Student: The target is anti-adapter protein IraM, from the Tenebrionibacter/Tenebrionicola group: MIWLVHSTLVCPYTGTAFSSIQSLKNLRLVIWYNPNPLLRSGDIMHSCKNGFVINREYHPFSVYKINPYSKEWWQVLQSKLACPCNSDPNKESCTFSGKCYCSVCPYGLRKSPVH

The starting minibinder is: NEIFKRILSVMGIAKDLTKKERKELLKSEMKEIKKKVKSKEEQVVYALHYGMALGVPLKDVLKIAN

Predicted complex (target, then binder):
Amino acid sequence: MIWLVHSTLVCPYTGTAFSSIQSLKNLRLVIWYNPNPLLRSGDIMHSCKNGFVINREYHPFSVYKINPYSKEWWQVLQSKLACPCNSDPNKESCTFSGKCYCSVCPYGLRKSPVH
Amino acid sequence: NEIFKRILSVMGIAKDLTKKERKELLKSEMKEIKKKVKSKEEQVVYALHYGMALGVPLKDVLKIAN
């Protein structure tokens, strides 16, 4: 089954991500997963037996939960998940001021130097 | 992250629970999280993760988080 990644939110407090995905038949889901790799808006996913093919590359990544998409849920997640790159994924440096529990930044950034 | 690992463990148990039991479980787990986590912002974030993991309606998740 083919999925289009619509939007993605990273949570620094948990080191996890949520992505909204949509099938060609208007099925919309939210997946909660380990963002290694991070799904990005516009990515194409194929579900496989033991993983996903993302942009023609196989990735065995951890999905923790799949839920139906809800606009209300998504809006609350968007407002509360504090990764600065959620609203600006092209940032050149990480501006999050607290401890980020992502072992490797899903956006590929290093934390900005402190002062 | 200890709280994240706890959420995953509890989610496995919750698959055998009713909607009412999942809501009560969220209440109980959030009481413990509020003892460990001083930031209200973080408490709400954990409640949202727990709510999505357990399938608790958003209205109830937000009420429990307050």

Tutor: Every structure and effect here comes from a computed model of the complex, not from measurement.

Student: The first candidate changes the binder's F to I at position 4 and V to I at position 45. F4 touches target T16, W32 and Y64, while V45 touches target Y13, K80 and L81. What happens?

Tutor: Predicted binding stays level. I4 meets T14 and W32, and I45 keeps only Y13, so some packing here seems dispensable. The starting sequence remains the working design.

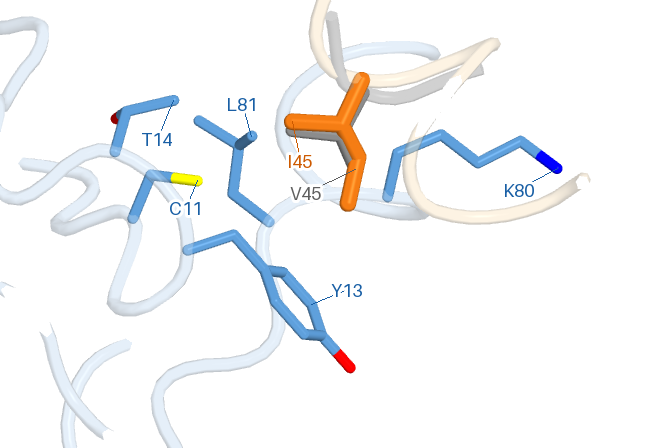
V to I at position 45 near target Y13, K80 and L81, with the old side chain gray, the new one orange and target residues blue. Only one of the repeated predictions is pictured each time, with dashes for its possible hydrogen bonds; the description keeps to bonds found in a majority of the models.

Student: What about P to N at position 57 with L to F at position 58? P57 has no consistent contact, and L58 rests against target E72, W73 and V76.

Tutor: The pair is predicted to diminish binding. N57 grazes W73, and F58 misses V76. A flat ring may fit this helical surface less well than leucine, though losing proline's rigidity could also matter.

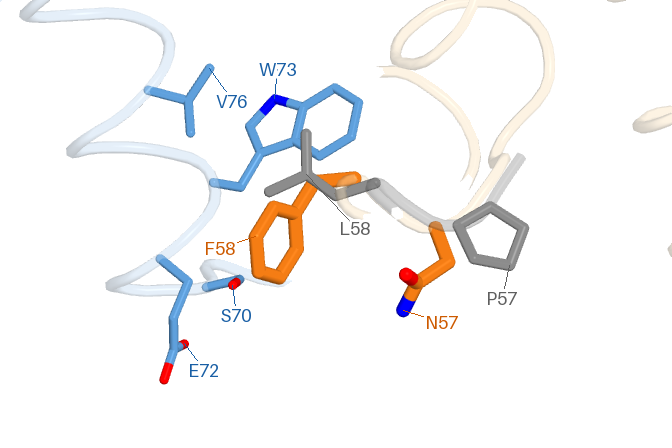
P to N at position 57 and L to F at position 58, with target E72, W73 and V76.

Student: And M to Q at position 11? In the binder's first helix, M11 contacts target W32 and K65.

Tutor: No real change in binding is predicted. Q11 hydrogen-bonds to the backbone of target Y64, perhaps offsetting the lost hydrophobic contact. The mutation is not kept.

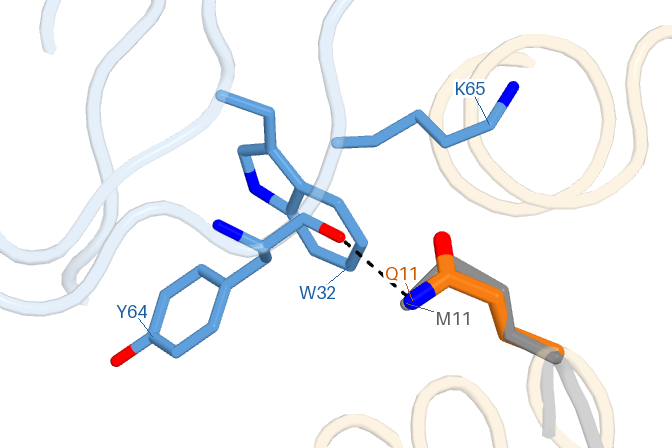
M to Q at position 11, with target W32, Y64 and K65.

Student: Suppose we pair L to Q at position 48 with L to Y at position 58. L48, in the third helix, lies against target W73, V76, L77 and K80, and L58 shares W73 and V76.

Tutor: That is predicted to diminish binding greatly. Q48 hydrogen-bonds to W73 but loses K80, and Y58 loses V76. Polar groups probably suit this greasy patch poorly, though the two effects cannot be separated.

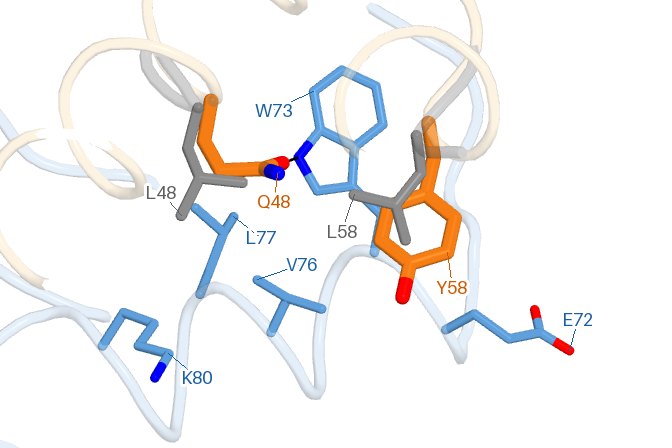
L to Q at position 48 and L to Y at position 58, with target W73, V76, L77 and K80.

Student: Binder E41 touches target Y13 and hydrogen-bonds to it. What does E to A at position 41 do?

Tutor: It leaves predicted binding about the same. A41 makes no lasting contact, which suggests the glutamate's bond contributes little. The working design stands.

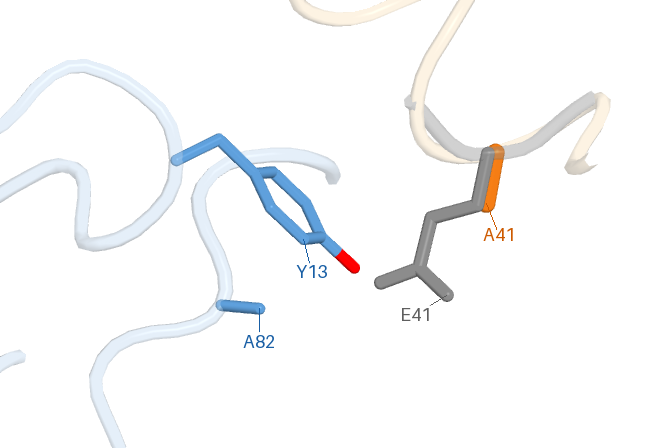
E to A at position 41, with target Y13 and A82.

Student: How about E to K at position 41 and L to H at position 58, replacing the residues beside target Y13 and V76 respectively?

Tutor: Together they are predicted to diminish binding. K41 has no stable partner, and H58 keeps E72 and W73 without V76. Since alanine is tolerated at 41, histidine is the likelier cause, but the added positive charge is not cleared.

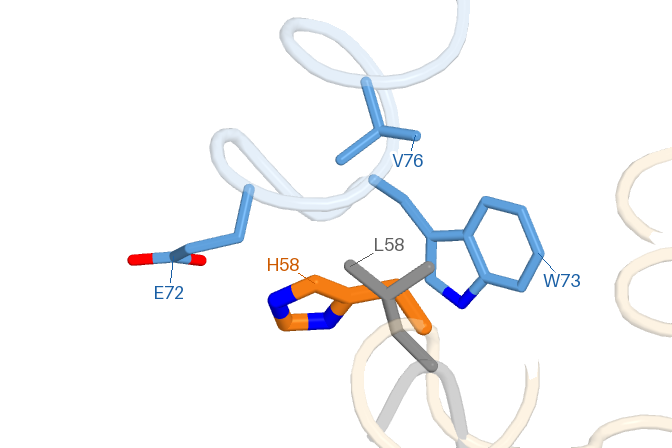
L to H at position 58, with target E72, W73 and V76.

Student: Binder E42 also leans on target Y13. What comes of E to P at position 42?

Tutor: Binding is predicted to hold steady, and E42 stays. P42 still touches Y13, and a helix often tolerates proline near its start, which may apply here.

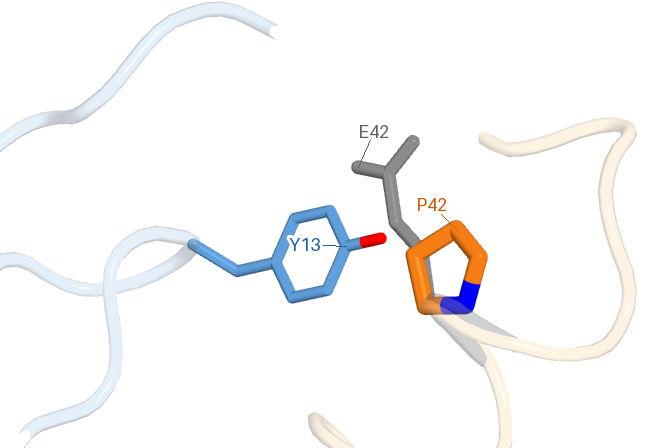
E to P at position 42, with target Y13.

Student: Now take F to L at position 4 with M to Q at position 11. Both old residues touch target W32, with F4 also reaching T16 and Y64, and M11 reaching K65.

Tutor: This combination is predicted to boost binding and becomes the working design. L4 keeps T16 and W32, Q11 bonds to the Y64 backbone, and binder A53 gains contact with W32. Glutamine alone was neutral, so the gain seems to need leucine, by itself or in partnership. It may fit beside W32 more comfortably than phenylalanine or isoleucine.

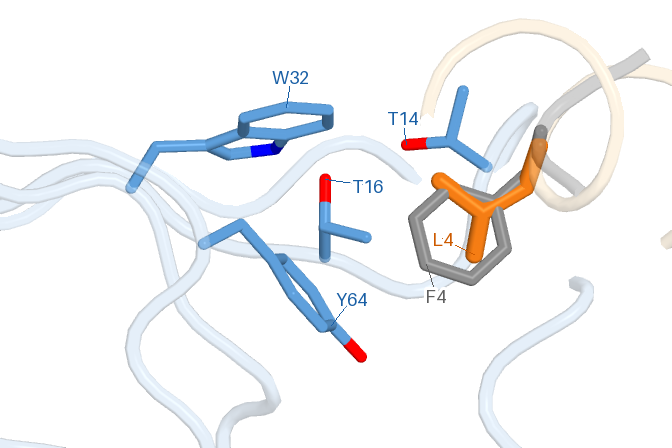
F to L at position 4, with target T14, T16, W32 and Y64.

Student: With binder A53 now against target W32, what about A to I at position 53?

Tutor: The models expect it to diminish binding sharply. I53 still touches W32, but binder H49 loses a hydrogen bond to target T16, and binder M52 loses target V30 and its backbone bond to K65. The bulkier branch probably pushes its neighbors out of place.

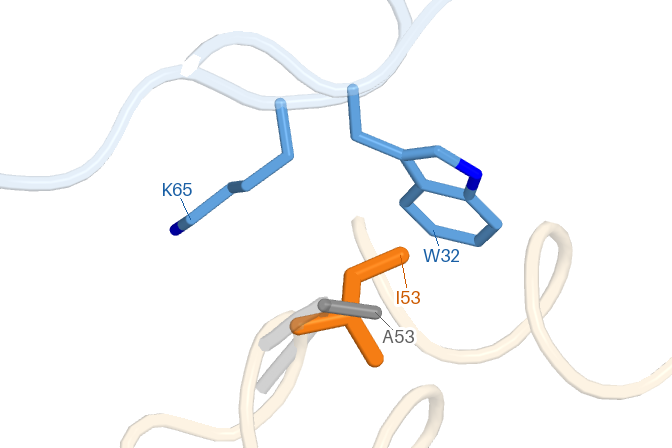
A to I at position 53, with target W32 and K65.

Student: And E to K at position 42, where the glutamate lies against target Y13?

Tutor: The charge reversal is predicted to boost binding, so K42 joins L4 and Q11 in the working design. It still touches Y13, while binder Y46 loses its bond to that residue's backbone. Lysine's positive charge may suit the aromatic ring, but the contacts do not establish why.

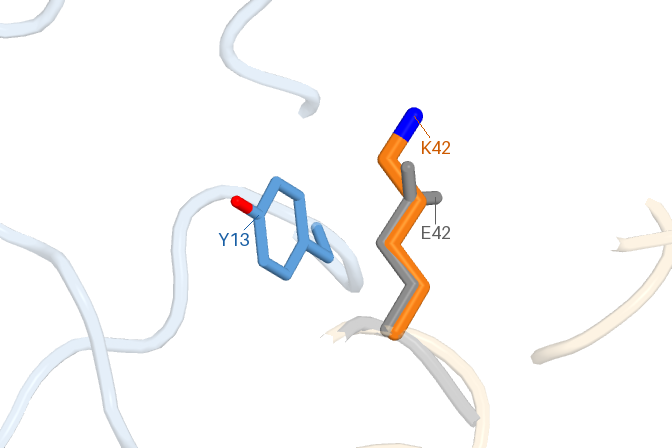
E to K at position 42, with target Y13.

Student: Consider L to Q at position 48 with L to W at position 58. These leucines share target W73 and V76.

Tutor: Here the mutations are predicted to diminish binding severely. Q48 bonds to W73 and touches L77, W58 meets E72 and W73, and neither holds V76. Again, a hydrogen bond and a larger ring seem poor substitutes for the leucines.

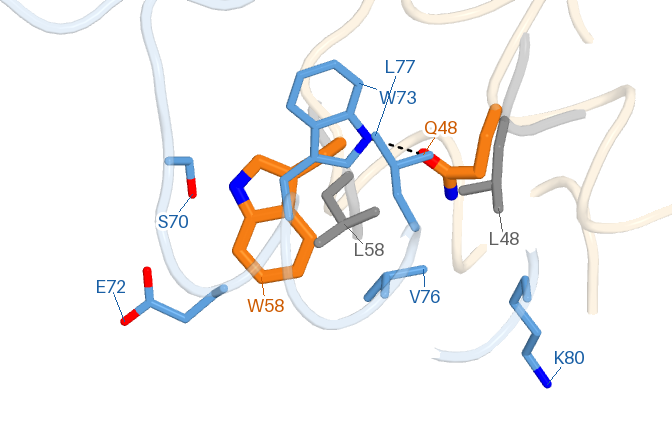
L to Q at position 48 and L to W at position 58, with target W73, V76, L77 and K80.

Student: What if the lysine beside target Y13 is replaced, K to H at position 42?

Tutor: That mutation is predicted to diminish binding greatly. H42 still meets Y13, but binder E41 lets go of it and binder Y46 leaves target T14. The ring may disturb the fit along this loop. Lost charge alone seems insufficient, because proline did as well as glutamate.

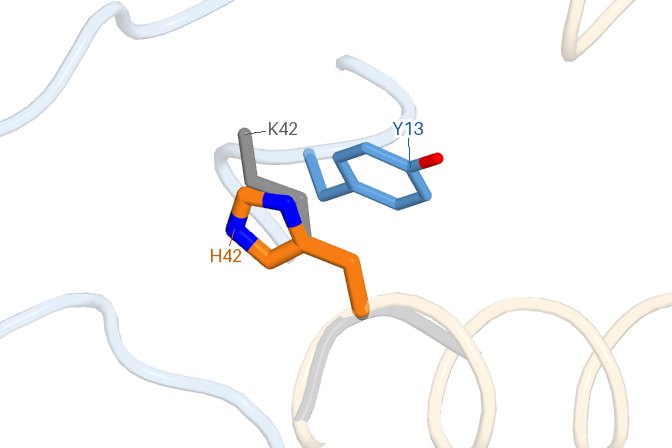
K to H at position 42, with target Y13.

Student: How does Q to Y at position 11 fare with L to M at position 58? Q11 bonds to the target's Y64 backbone, and L58 touches E72, W73 and V76.

Tutor: They are predicted to diminish binding by a wide margin. M58 keeps leucine's partners, whereas Y11 trades the bond for contact with K65. Binder A53 also leaves W32, and M52 leaves V30. That points toward crowding by tyrosine, though neither mutation is isolated.

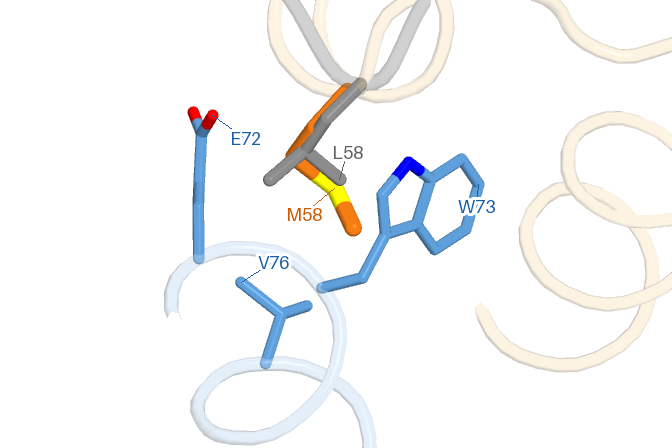
L to M at position 58, with target E72, W73 and V76.

Student: Binder G51 only brushes target W73. What about G to Q at position 51?

Tutor: On its own, it is predicted to diminish binding steeply. Q51 touches W73 and hydrogen-bonds to it, but binder L48 loses that tryptophan and E41 loses Y13. Glycine probably leaves the room this helix needs to sit close.

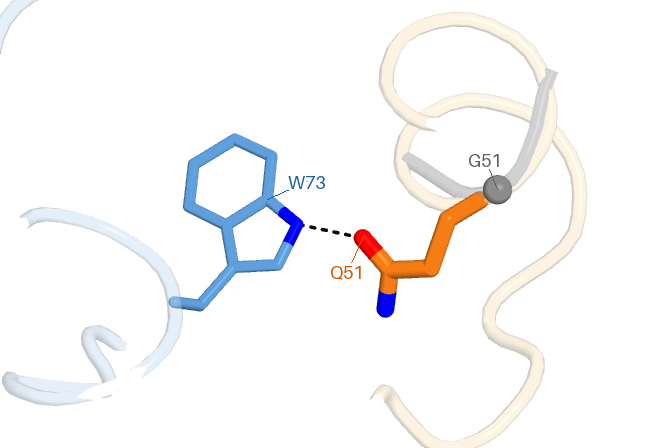
G to Q at position 51, with target W73.

Student: Take E to L at position 41 with L to P at position 48. E41 bonds to target Y13, and L48 covers W73, V76, L77 and K80.

Tutor: These are predicted to diminish binding drastically. The binder's placement is too uncertain to read contacts from. Proline in mid-helix likely distorts the backbone as well as removing leucine's packing, but L41 may contribute.

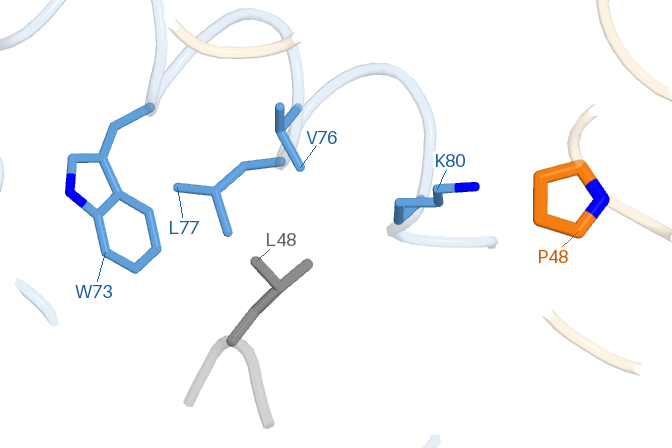
L to P at position 48, laid onto the working design's pose, with target W73, V76, L77 and K80.

Student: And V to Y at position 44? The valine touches target K80.

Tutor: Predicted binding is essentially unchanged. Y44 finds no regular partner, so this contact looks optional. V44 stays.

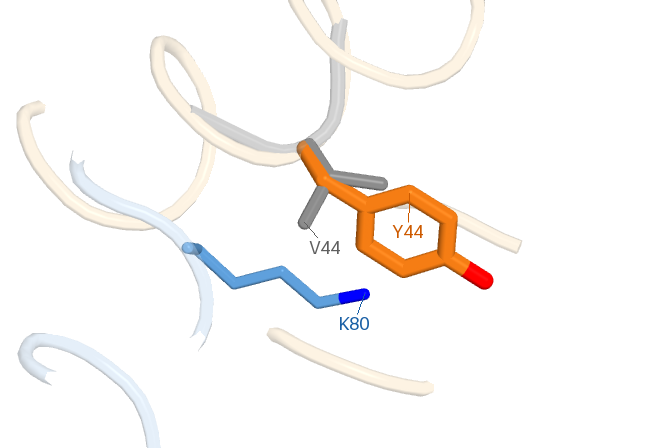
V to Y at position 44, with target K80.

Student: Which design comes out best overall?

Tutor: The one carrying L4, Q11 and K42. Its modelled interface is confident, and together the mutations are predicted to boost binding greatly over the start. Its sequence is: NEILKRILSVQGIAKDLTKKERKELLKSEMKEIKKKVKSKEKQVVYALHYGMALGVPLKDVLKIAN

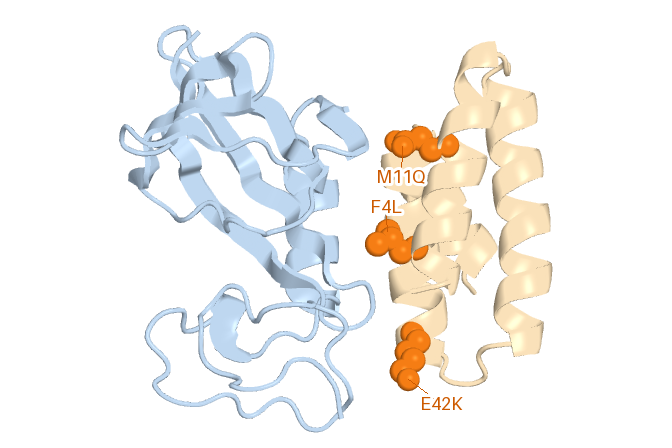
The final complex, with the target pale blue, the binder pale orange and side chains that differ from the start as orange spheres.

Student: So what does this target want from a binder?

Tutor: The predictions favor aliphatic side chains around two target tryptophans. Binder L48, L58 and V61 meet W73, with the leucines also covering V76. Binder L4, I7 and L8 gather at W32, with Q11 bonding to the nearby Y64 backbone. Between these patches, binder H49 and M52 supply packing and hydrogen bonds, although neither was varied.

They also favor tiny residues at 51 and 53 and lysine at 42 beside target Y13, while 41 and 44 appear more forgiving. Avoid bulk at 51 or 53 and histidine at 42. On the weaker evidence of paired mutations, also avoid rings at 11 or 58 and glutamine or proline at 48.